The target here is a hemerythrin domain-containing protein from an Acidobacteriota bacterium. Hemerythrin domains are helical bundles, best known for binding iron.

Target sequence: MELRRLIASAKTTIRVNGARGAHASNAMKRHPGLVPLSRDHHHGLVLARRLILGRSTNPRADWPAERAQQVARLIDFFETDLRRHFEIEEAHVFPAAARDVRDGASRTRALIAEHEVMRGMVRDLLADPTSRLAERLTAFGELLETHIHTEERILFEQMQAACEPEVLEDLGARIADAAADTPGCRL

The binder is a 65-residue minibinder made of two helices joined by a short loop. It starts from this sequence:

Starting design: MSEKEKEFWKEVEEIIEDAKFKVWLYELYLDIESSEEAEKKYSKFVEDTIDEMVEKIEELVKKFR

Here is the predicted structure of the unmutated complex.
């Protein structure tokens, strides 16, 4: 009974007063320089969801039912998009955050450690693409989801509040240059 | 409240907060794109996110019992 009311309240909040409503009075538009990374995060969340659930809730999505085929999808996404996304963050975003954001050095060290865990999970999947796939794919999806939450809700918002405008513009130029080195990236 | 019940409610809250975050992220994307095509996708994305939220909670209920 209490659970049904909580679910109904959450649906109402998401439809009418969700994150958009929560930000209405002091809405923080994503800085144009960070927009490419936030776009990657949106696609990463869709992948993470599918890995956690083992299926897509969109009936028109091209998502395989078999976990072994989902491994191939994860590896493809990692090699075409996520590896480069992590490298851009490590080379350009995290150094700026470590300098300008309060506690930024410790936050970015933790985020880098999560990148290393995900790199390791992909290497392990390549070495053994058959064992305990539901557990391993779910673990990857959960880590990716919480990782993106931290970057979007904590790090990027703190950077936009703490970094000088010129720093963010410069960062945006470097992110765009690094992303252009990998044409044909698709999500 | 048992330790198992505490974990159940913690997981429910996490599922709900994750759904709110995903919608907020898409709204941020809309603020950037400002296109009719992106606006059309918003309503479907919201409903898909709510459906995923409910499904995860329903799976938790099954495991809790």
């Amino acid at each position: 009974m209490e659970l049904r009311r909580l679910i109904a309240s959450a649906k109402t909040t998401i439809r009418v007063n969700g994150a958009r409503g929560a930000h209405a009075s002091n809405a923080m538009k994503r800085h144009p320089g960070l927009v490419p990374l936030s776009r990657d995060h949106h696609h990463g969340l869709v992948l993470a969801r599918r890995l956690i659930l083992g299926r897509s809730t969109n009936p028109r999505a091209d998502w395989p039912a078999e976990r072994a085929q989902q491994v191939a999808r994860l590896i493809d996404f990692f090699e075409t998009d996520l590896r480069r996304h992590f490298e851009i963050e490590e080379a350009h975003v995290f150094p700026a955050a470590a300098r300008d954001v309060r506690d930024g050095a410790s936050r970015t060290r933790a985020l880098i450690a999560e990148h290393e865990v995900m790199r390791g999970m992909v290497r392990d999947l390549l070495a053994d693409p058959t064992s305990r796939l539901a557990e391993r794919l779910t673990a990857f999806g959960e880590l990716l989801e919480t990782h993106i939450h931290t970057e979007e809700r904590i790090l990027f918002e703190q950077m936009q509040a703490a970094c000088e405008p010129e720093v963010l513009e410069d960062l945006g130029a470097r992110i765009a240059d690094a992303a252009a080195d990998t044409p044909g990236c698709r999500l | 409240m048992s330790e198992k019940e505490k974990e159940f409610w913690k997981e429910v809250e996490e599922i709900i907060e994750d759904a709110k975050f995903k919608v907020w992220l898409y709204e941020l994307y809309l603020d950037i794109e400002s296109s009719e095509e992106a606006e059309k996708k918003y309503s479907k994305f919201v409903e898909d996110t709510i459906d995923e939220m409910v499904e995860k909670i329903e799976e938790l209920v099954k495991k809790f019992r």

The site is formed by several stretches of the target: the N-terminal helix (E2 to R15), the turn and loop around N17 to R30, the helix from V35 to L53, and a later helix from E145 to E157. It mixes greasy patches (L3, L6, A10, I14, L45) with many basic side chains (K11, R15, R30, R49, R153). In the starting design, the binder's W9, V12, I16 and I57 cover the greasy end of the N-terminal helix, while F21, W24 and L25 sit against the other two helices. Every structure and every outcome below comes from computation, and no experiment stands behind any of them. Each design is compared with the reference, meaning the best design so far.

The first design makes two changes on helix 1, L25S and L30K. It is computed to be unfavorable, by a plain margin, so the starting design stays the reference. There, L25 nestles among the target's H41, H42, L45 and E152, while L30 only grazes R20. The model finds no trustworthy placement for the new version, so its contacts can't be read. A likely reason is that small, polar serine is a poor substitute for leucine beside L45, but the two changes aren't separated.

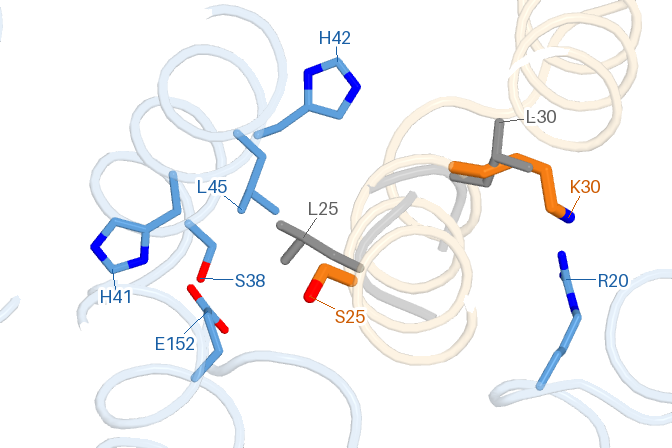
Binder changes L25S and L30K, laid onto the earlier design's pose, with old side chains in gray, new ones in orange and target residues R20, S38, H41, H42, L45 and E152 in blue. In every panel, a dashed line is a polar contact in that particular model; the text goes by what most predictions agree on, which may be fewer bonds.

The next design changes two neighbors on helix 2, M53Q and V54Y. It is strongly disfavored by the calculation, and the reference is unchanged. In the reference, the binder's M53 rests on the target's A10, and V54 lightly touches I7 and K11. Again the model can't place the new version reliably. Polar glutamine probably suits the greasy contact with A10 less well than methionine, though V54Y could equally be to blame.

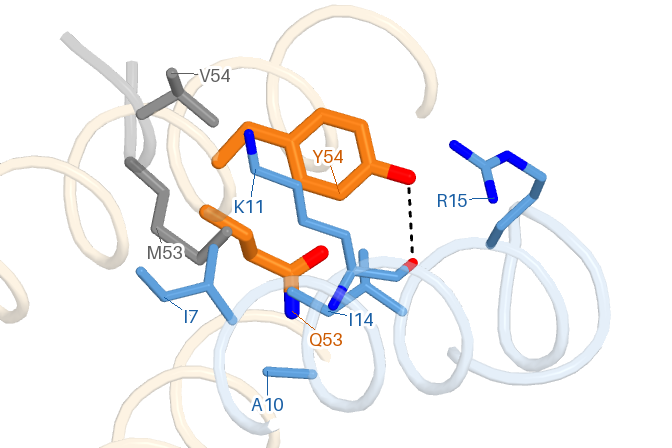
Binder changes M53Q and V54Y near target residues I7, A10, K11, I14 and R15.

Then come E27Q and D31W, both on helix 1. This pair brings a large predicted gain and becomes the new reference. Before, E27's side chain hydrogen-bonds to the backbone of the target's R20, and D31 has no steady partner. Afterwards, the side chain of Q27 bonds to the backbone of N17 and leans on G21. W31 lies against M28, R30 and R153, its side chain bonds to the backbone of M28, and its own backbone pairs with that of R30. The whole pose shifts too, so credit can't be divided, but a broad aromatic ring filling a spot where aspartate did nothing is a plausible contributor.

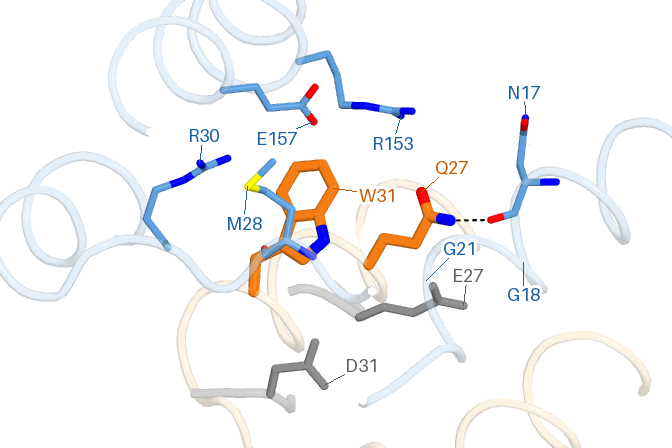
Binder changes E27Q and D31W beside target residues N17, G18, G21, M28, R30, R153 and E157.

The following design combines D18N on helix 1 with V61E on helix 2. It comes out ahead in the prediction, plainly, and is carried forward as the reference. Residue 18 only brushes the target before and after, near T57 and, once it is asparagine, L53. Position 61 changes more: V61 barely meets L3, whereas E61 packs against L3 and forms a salt bridge with R4. That opposite-charge pairing may explain the gain, but D18N is not tested alone.

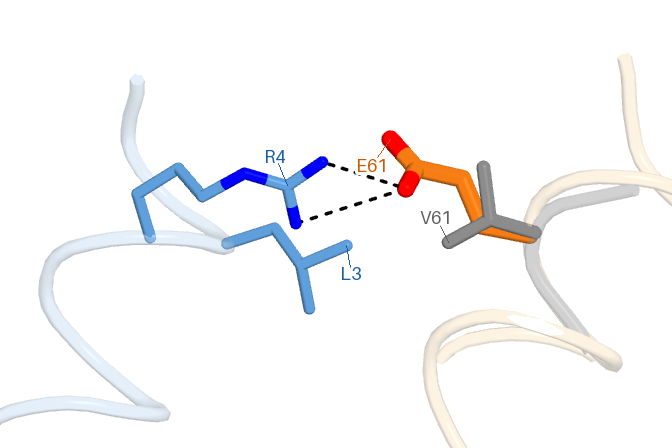
Binder change V61E beside target residues L3 and R4.

Two changes among greasy residues follow: L25F on helix 1 and I50V on helix 2. The design falls far behind in the prediction, and the reference stays. Yet the contacts look almost identical. F25 still touches H42, L45 and V46, as L25 does, and V50 still covers K11, I14 and R15, as I50 does. Phenylalanine is bulkier than leucine and valine is smaller than isoleucine, but the listed contacts do not explain so large a loss.

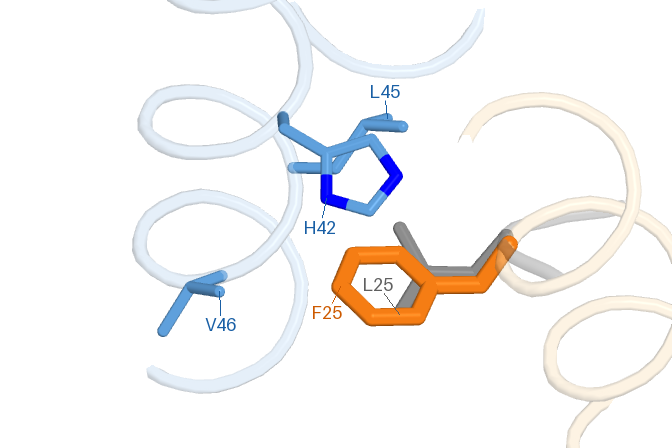
Binder change L25F beside target residues H42, L45 and V46.

Next, W24D and Y29Q, both on helix 1. The calculation rates this design about level with the reference, which therefore stays. W24 packs on the target's L45 and H149. D24 gives up L45 but keeps H149, adds a hydrogen bond to it and forms a salt bridge with R153, at the price of sitting near the like-charged E145. Residue 29 just skims H42 either way. The new attraction and the lost greasy contact may roughly cancel.

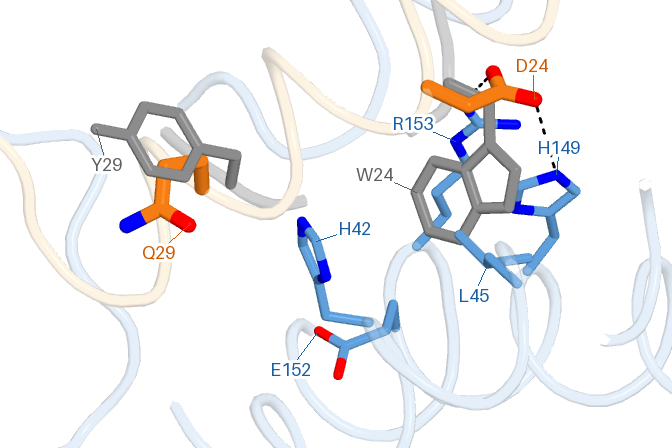
Binder changes W24D and Y29Q near target residues H42, L45, H149, E152 and R153.

W24D returns, this time with E17G, also on helix 1. This design is computed to be favorable, by a plain margin, and becomes the reference. D24 makes the same contacts as in the previous design: H149, R153 and the uneasy proximity to E145. Residue 17 hardly touches R49 before or after. Nearby, however, E14 now bonds to R49 through its backbone, packs on L53 and forms a salt bridge with R55. Either E17G helps or Y29Q was holding W24D back; these two designs can't say which.

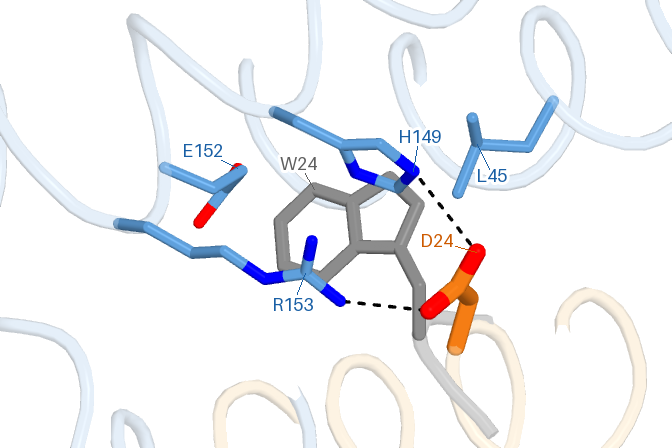
Binder change W24D beside target residues L45, H149, E152 and R153.

The next design carries D24T and Q27M on helix 1. It is heavily disfavored by the calculation, so the reference holds. T24 still hydrogen-bonds to H149 and R153, but the salt bridge with R153 is gone. M27 keeps its packing on G21 and R153, yet loses the side-chain bonds that Q27 makes to the backbone of N17 and to R153. Swapping charged and polar groups for weaker or greasy ones probably costs attraction here, with the shares unknown.

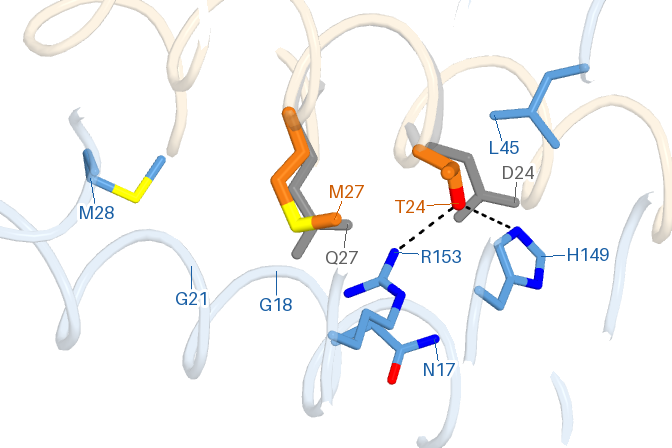
Binder changes D24T and Q27M near target residues N17, G18, G21, M28, L45, H149 and R153.

Position 24 is altered again, with A19G and D24E together on helix 1. The result is a large predicted loss, and the reference remains. E24 keeps everything D24 has, including the salt bridge with R153, and also packs on R153. Residue 19 barely meets I14 in either form. What does disappear is the backbone bond from E14 to R49 and a bond between W31 and E157. These shifts are modest, and the contacts alone don't account for the size of the drop.

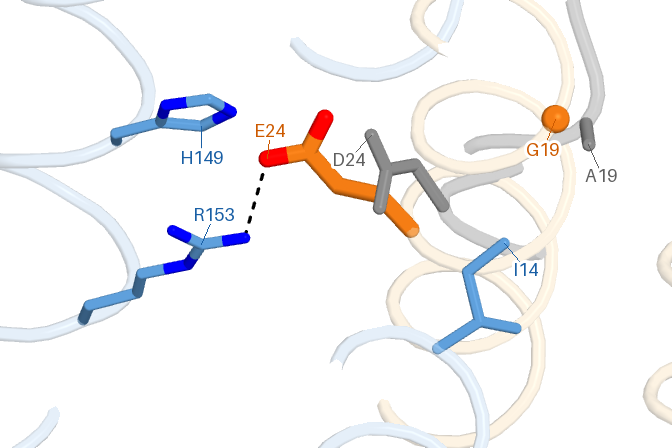
Binder changes A19G and D24E near target residues I14, H149 and R153.

W9Y and N18D, two more helix 1 changes, are tried next. The prediction shows no real difference, and the reference is kept. W9 packs on E2, L3 and L6; Y9 holds on to L3 and L6, while the neighboring F8 picks up L3. At position 18, the hydrogen bond from N18 to R49 becomes a salt bridge from D18. Tyrosine is aromatic as well, which may be why the greasy contact largely survives.

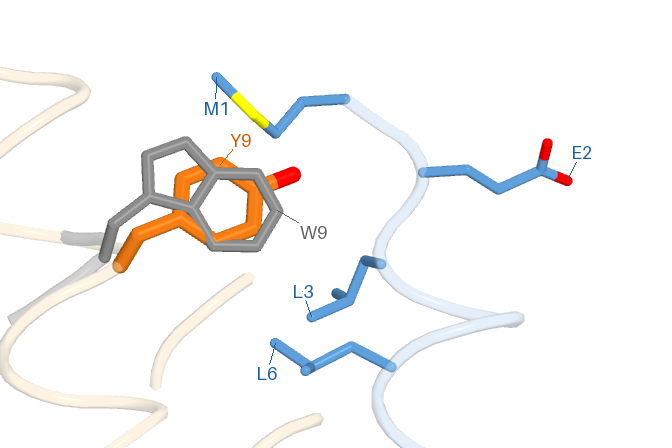
Binder change W9Y beside target residues M1, E2, L3 and L6.

Now F21Q and E33H, again on helix 1. This design also lands about even with the reference in the calculation, and it is not carried forward. F21 packs on L45, V46 and R49. Q21 retains R49 and bonds through its side chain to the backbone of L45, but leaves V46. Residue 33 only grazes R39 in both versions. The new polar contact possibly offsets the lost greasy one.

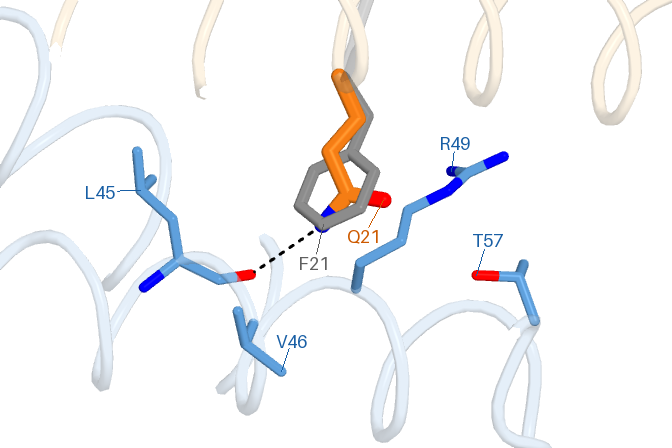
Binder change F21Q near target residues L45, V46, R49 and T57.

The next pair, V12M and N18K, sits on the same helix. It comes out far behind in the prediction, leaving the reference as it is. M12 actually touches more than V12 does, reaching L6 as well as L3, though W9 loses its hold on L3. K18 has no steady partner, whereas N18 bonds to R49, and E14 lets go of R49 and L53. Placing a positive lysine near a positive arginine is a likely cause, but V12M is not ruled out.

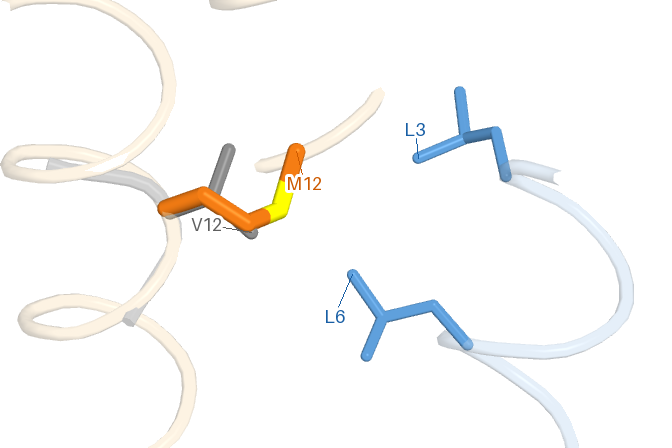
Binder change V12M beside target residues L3 and L6.

Helix 2 is next, with Y42F and I50K. The design is disfavored by the calculation, plainly rather than drastically, and the reference stays. Y42 packs on G18 and its side chain bonds to that residue's backbone; F42, lacking the hydroxyl, has no steady contact. I50 covers K11, I14 and R15. K50 drops R15 and bonds to the backbone of K11. Lysine probably sits poorly among basic neighbors, though the loss at residue 42 may matter as much.

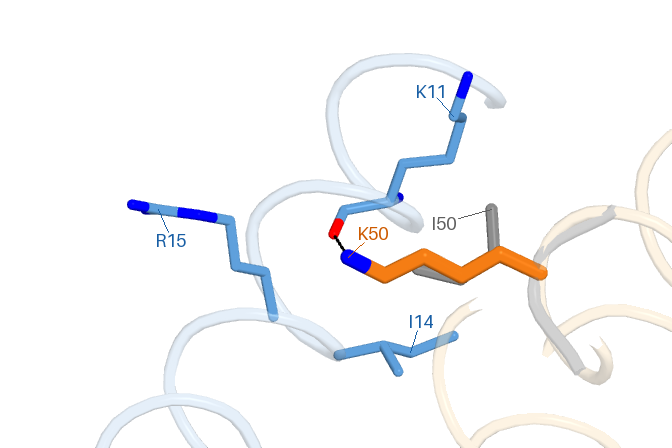
Binder change I50K near target residues K11, I14 and R15.

E39Q and M53P, both on helix 2, make up the following design. The calculation finds it strongly unfavorable, and the reference is retained. E39 packs on A27, while Q39 moves to S25, packing on it and bonding to its backbone. M53 rests on A10, but P53 has no steady contact. Proline tends to disrupt helices, which is a reasonable suspect, although E39Q changes at the same time.

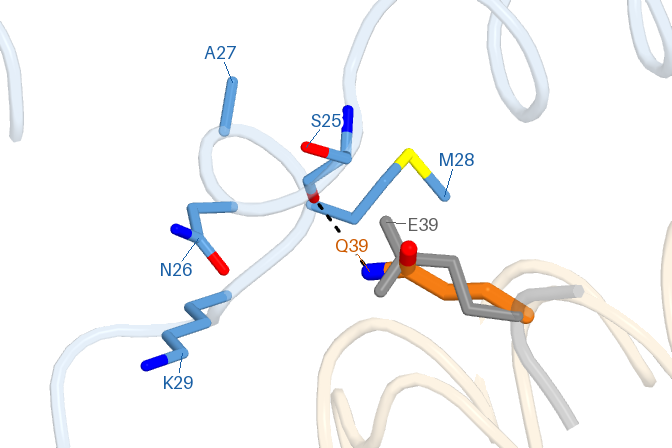
Binder change E39Q near target residues S25, N26, A27, M28 and K29.

D24Q on helix 1 is then paired with M53Y on helix 2. A large predicted loss results, and the reference does not change. Y53 gains contacts, packing on A10 and I14 and bonding to the backbones of I7 and K11. Q24, by contrast, barely reaches H149 and R153, where D24 has a salt bridge and a hydrogen bond. Losing the negative charge beside R153 may outweigh the extra contacts at 53.

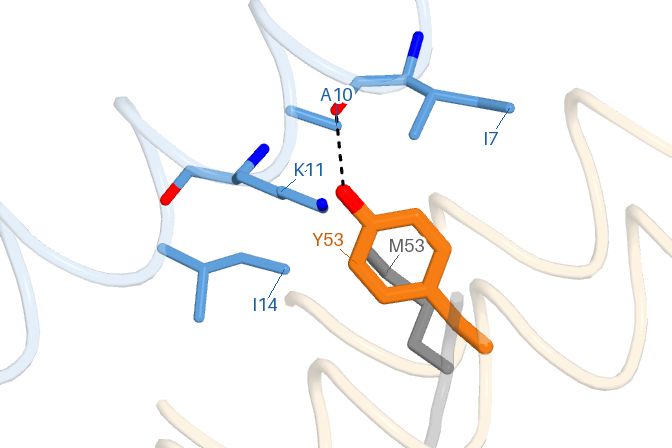
Binder change M53Y near target residues I7, A10, K11 and I14.

F21G and L25T come next, one helical turn apart on helix 1. This design trails the reference by a wide margin in the prediction, so the reference stands. F21's packing on L45, V46 and R49 shrinks to a faint touch on R49 from G21. L25 covers H42, L45 and V46, but T25 keeps only H42. Much of the greasy cover over L45 and V46 vanishes, which is a plausible reason for the result.

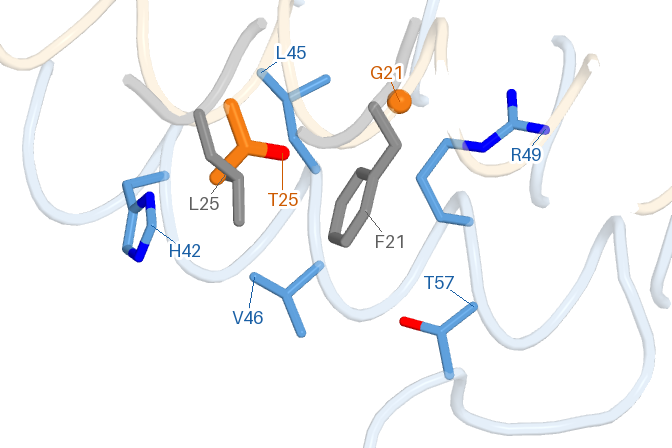
Binder changes F21G and L25T near target residues H42, L45, V46, R49 and T57.

Another helix 1 pair is G17Q with A19V. It is computed to be highly unfavorable, and the reference is left in place. Q17 barely touches R49, just like G17. V19 now packs on I14, where A19 only brushes it. Meanwhile E14 loses its backbone bond to R49 and its packing on L53, and N18 loses its bond to R49. The bulkier side chains may disturb this stretch, but the contacts don't show which one does.

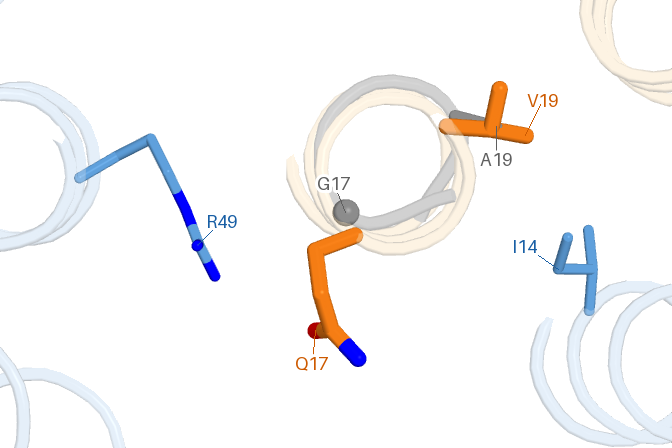
Binder changes G17Q and A19V near target residues I14 and R49.

The best design overall is therefore the one that introduced E17G and W24D, on top of E27Q, D31W, D18N and V61E. It has a large predicted advantage over the starting design.

Final design: MSEKEKEFWKEVEEIIGNAKFKVDLYQLYLWIESSEEAEKKYSKFVEDTIDEMVEKIEELEKKFR

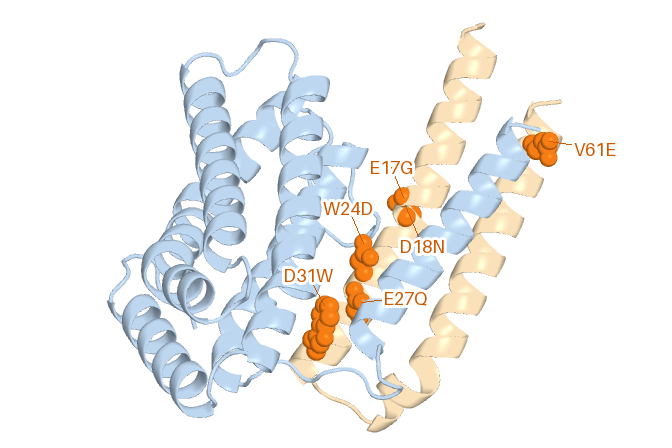
The whole final complex, with the target in pale blue, the binder in pale orange and the side chains that differ from the start as orange spheres.

So what does this target want from a binder? The predictions favor a greasy strip along the target's N-terminal helix: W9, V12, I16 and I57 cover L3, L6, I7 and A10, with I50 and M53 further along. Position 9 seems to accept another aromatic. M53 looks sensitive, since glutamine, proline and tyrosine all sit in heavily disfavored designs, each with a partner change.

Against H42, L45 and V46, leucine at 25 is the safest choice; serine, threonine and phenylalanine all appear in losing designs. F21 helps cover the same patch, where glutamine seems tolerable but glycine does not.

Near the basic residues, charge matters. Aspartate at 24 faces H149 and R153, and designs with threonine, glutamine or even glutamate there fall far behind, though never as single changes. Position 18, by R49, seems content with asparagine or aspartate, and lysine is best avoided there and at 50. Glutamate at 61 can reach L3 and perhaps R4, although the R4 salt bridge is not among the final design's contacts.

Finally, keep a large aromatic at 31 against M28, R30 and R153, a polar glutamine at 27 for the backbone of N17, and tyrosine at 42 for G18. Leave A19 alone: both glycine and valine there accompany large predicted losses, for reasons the contacts don't settle.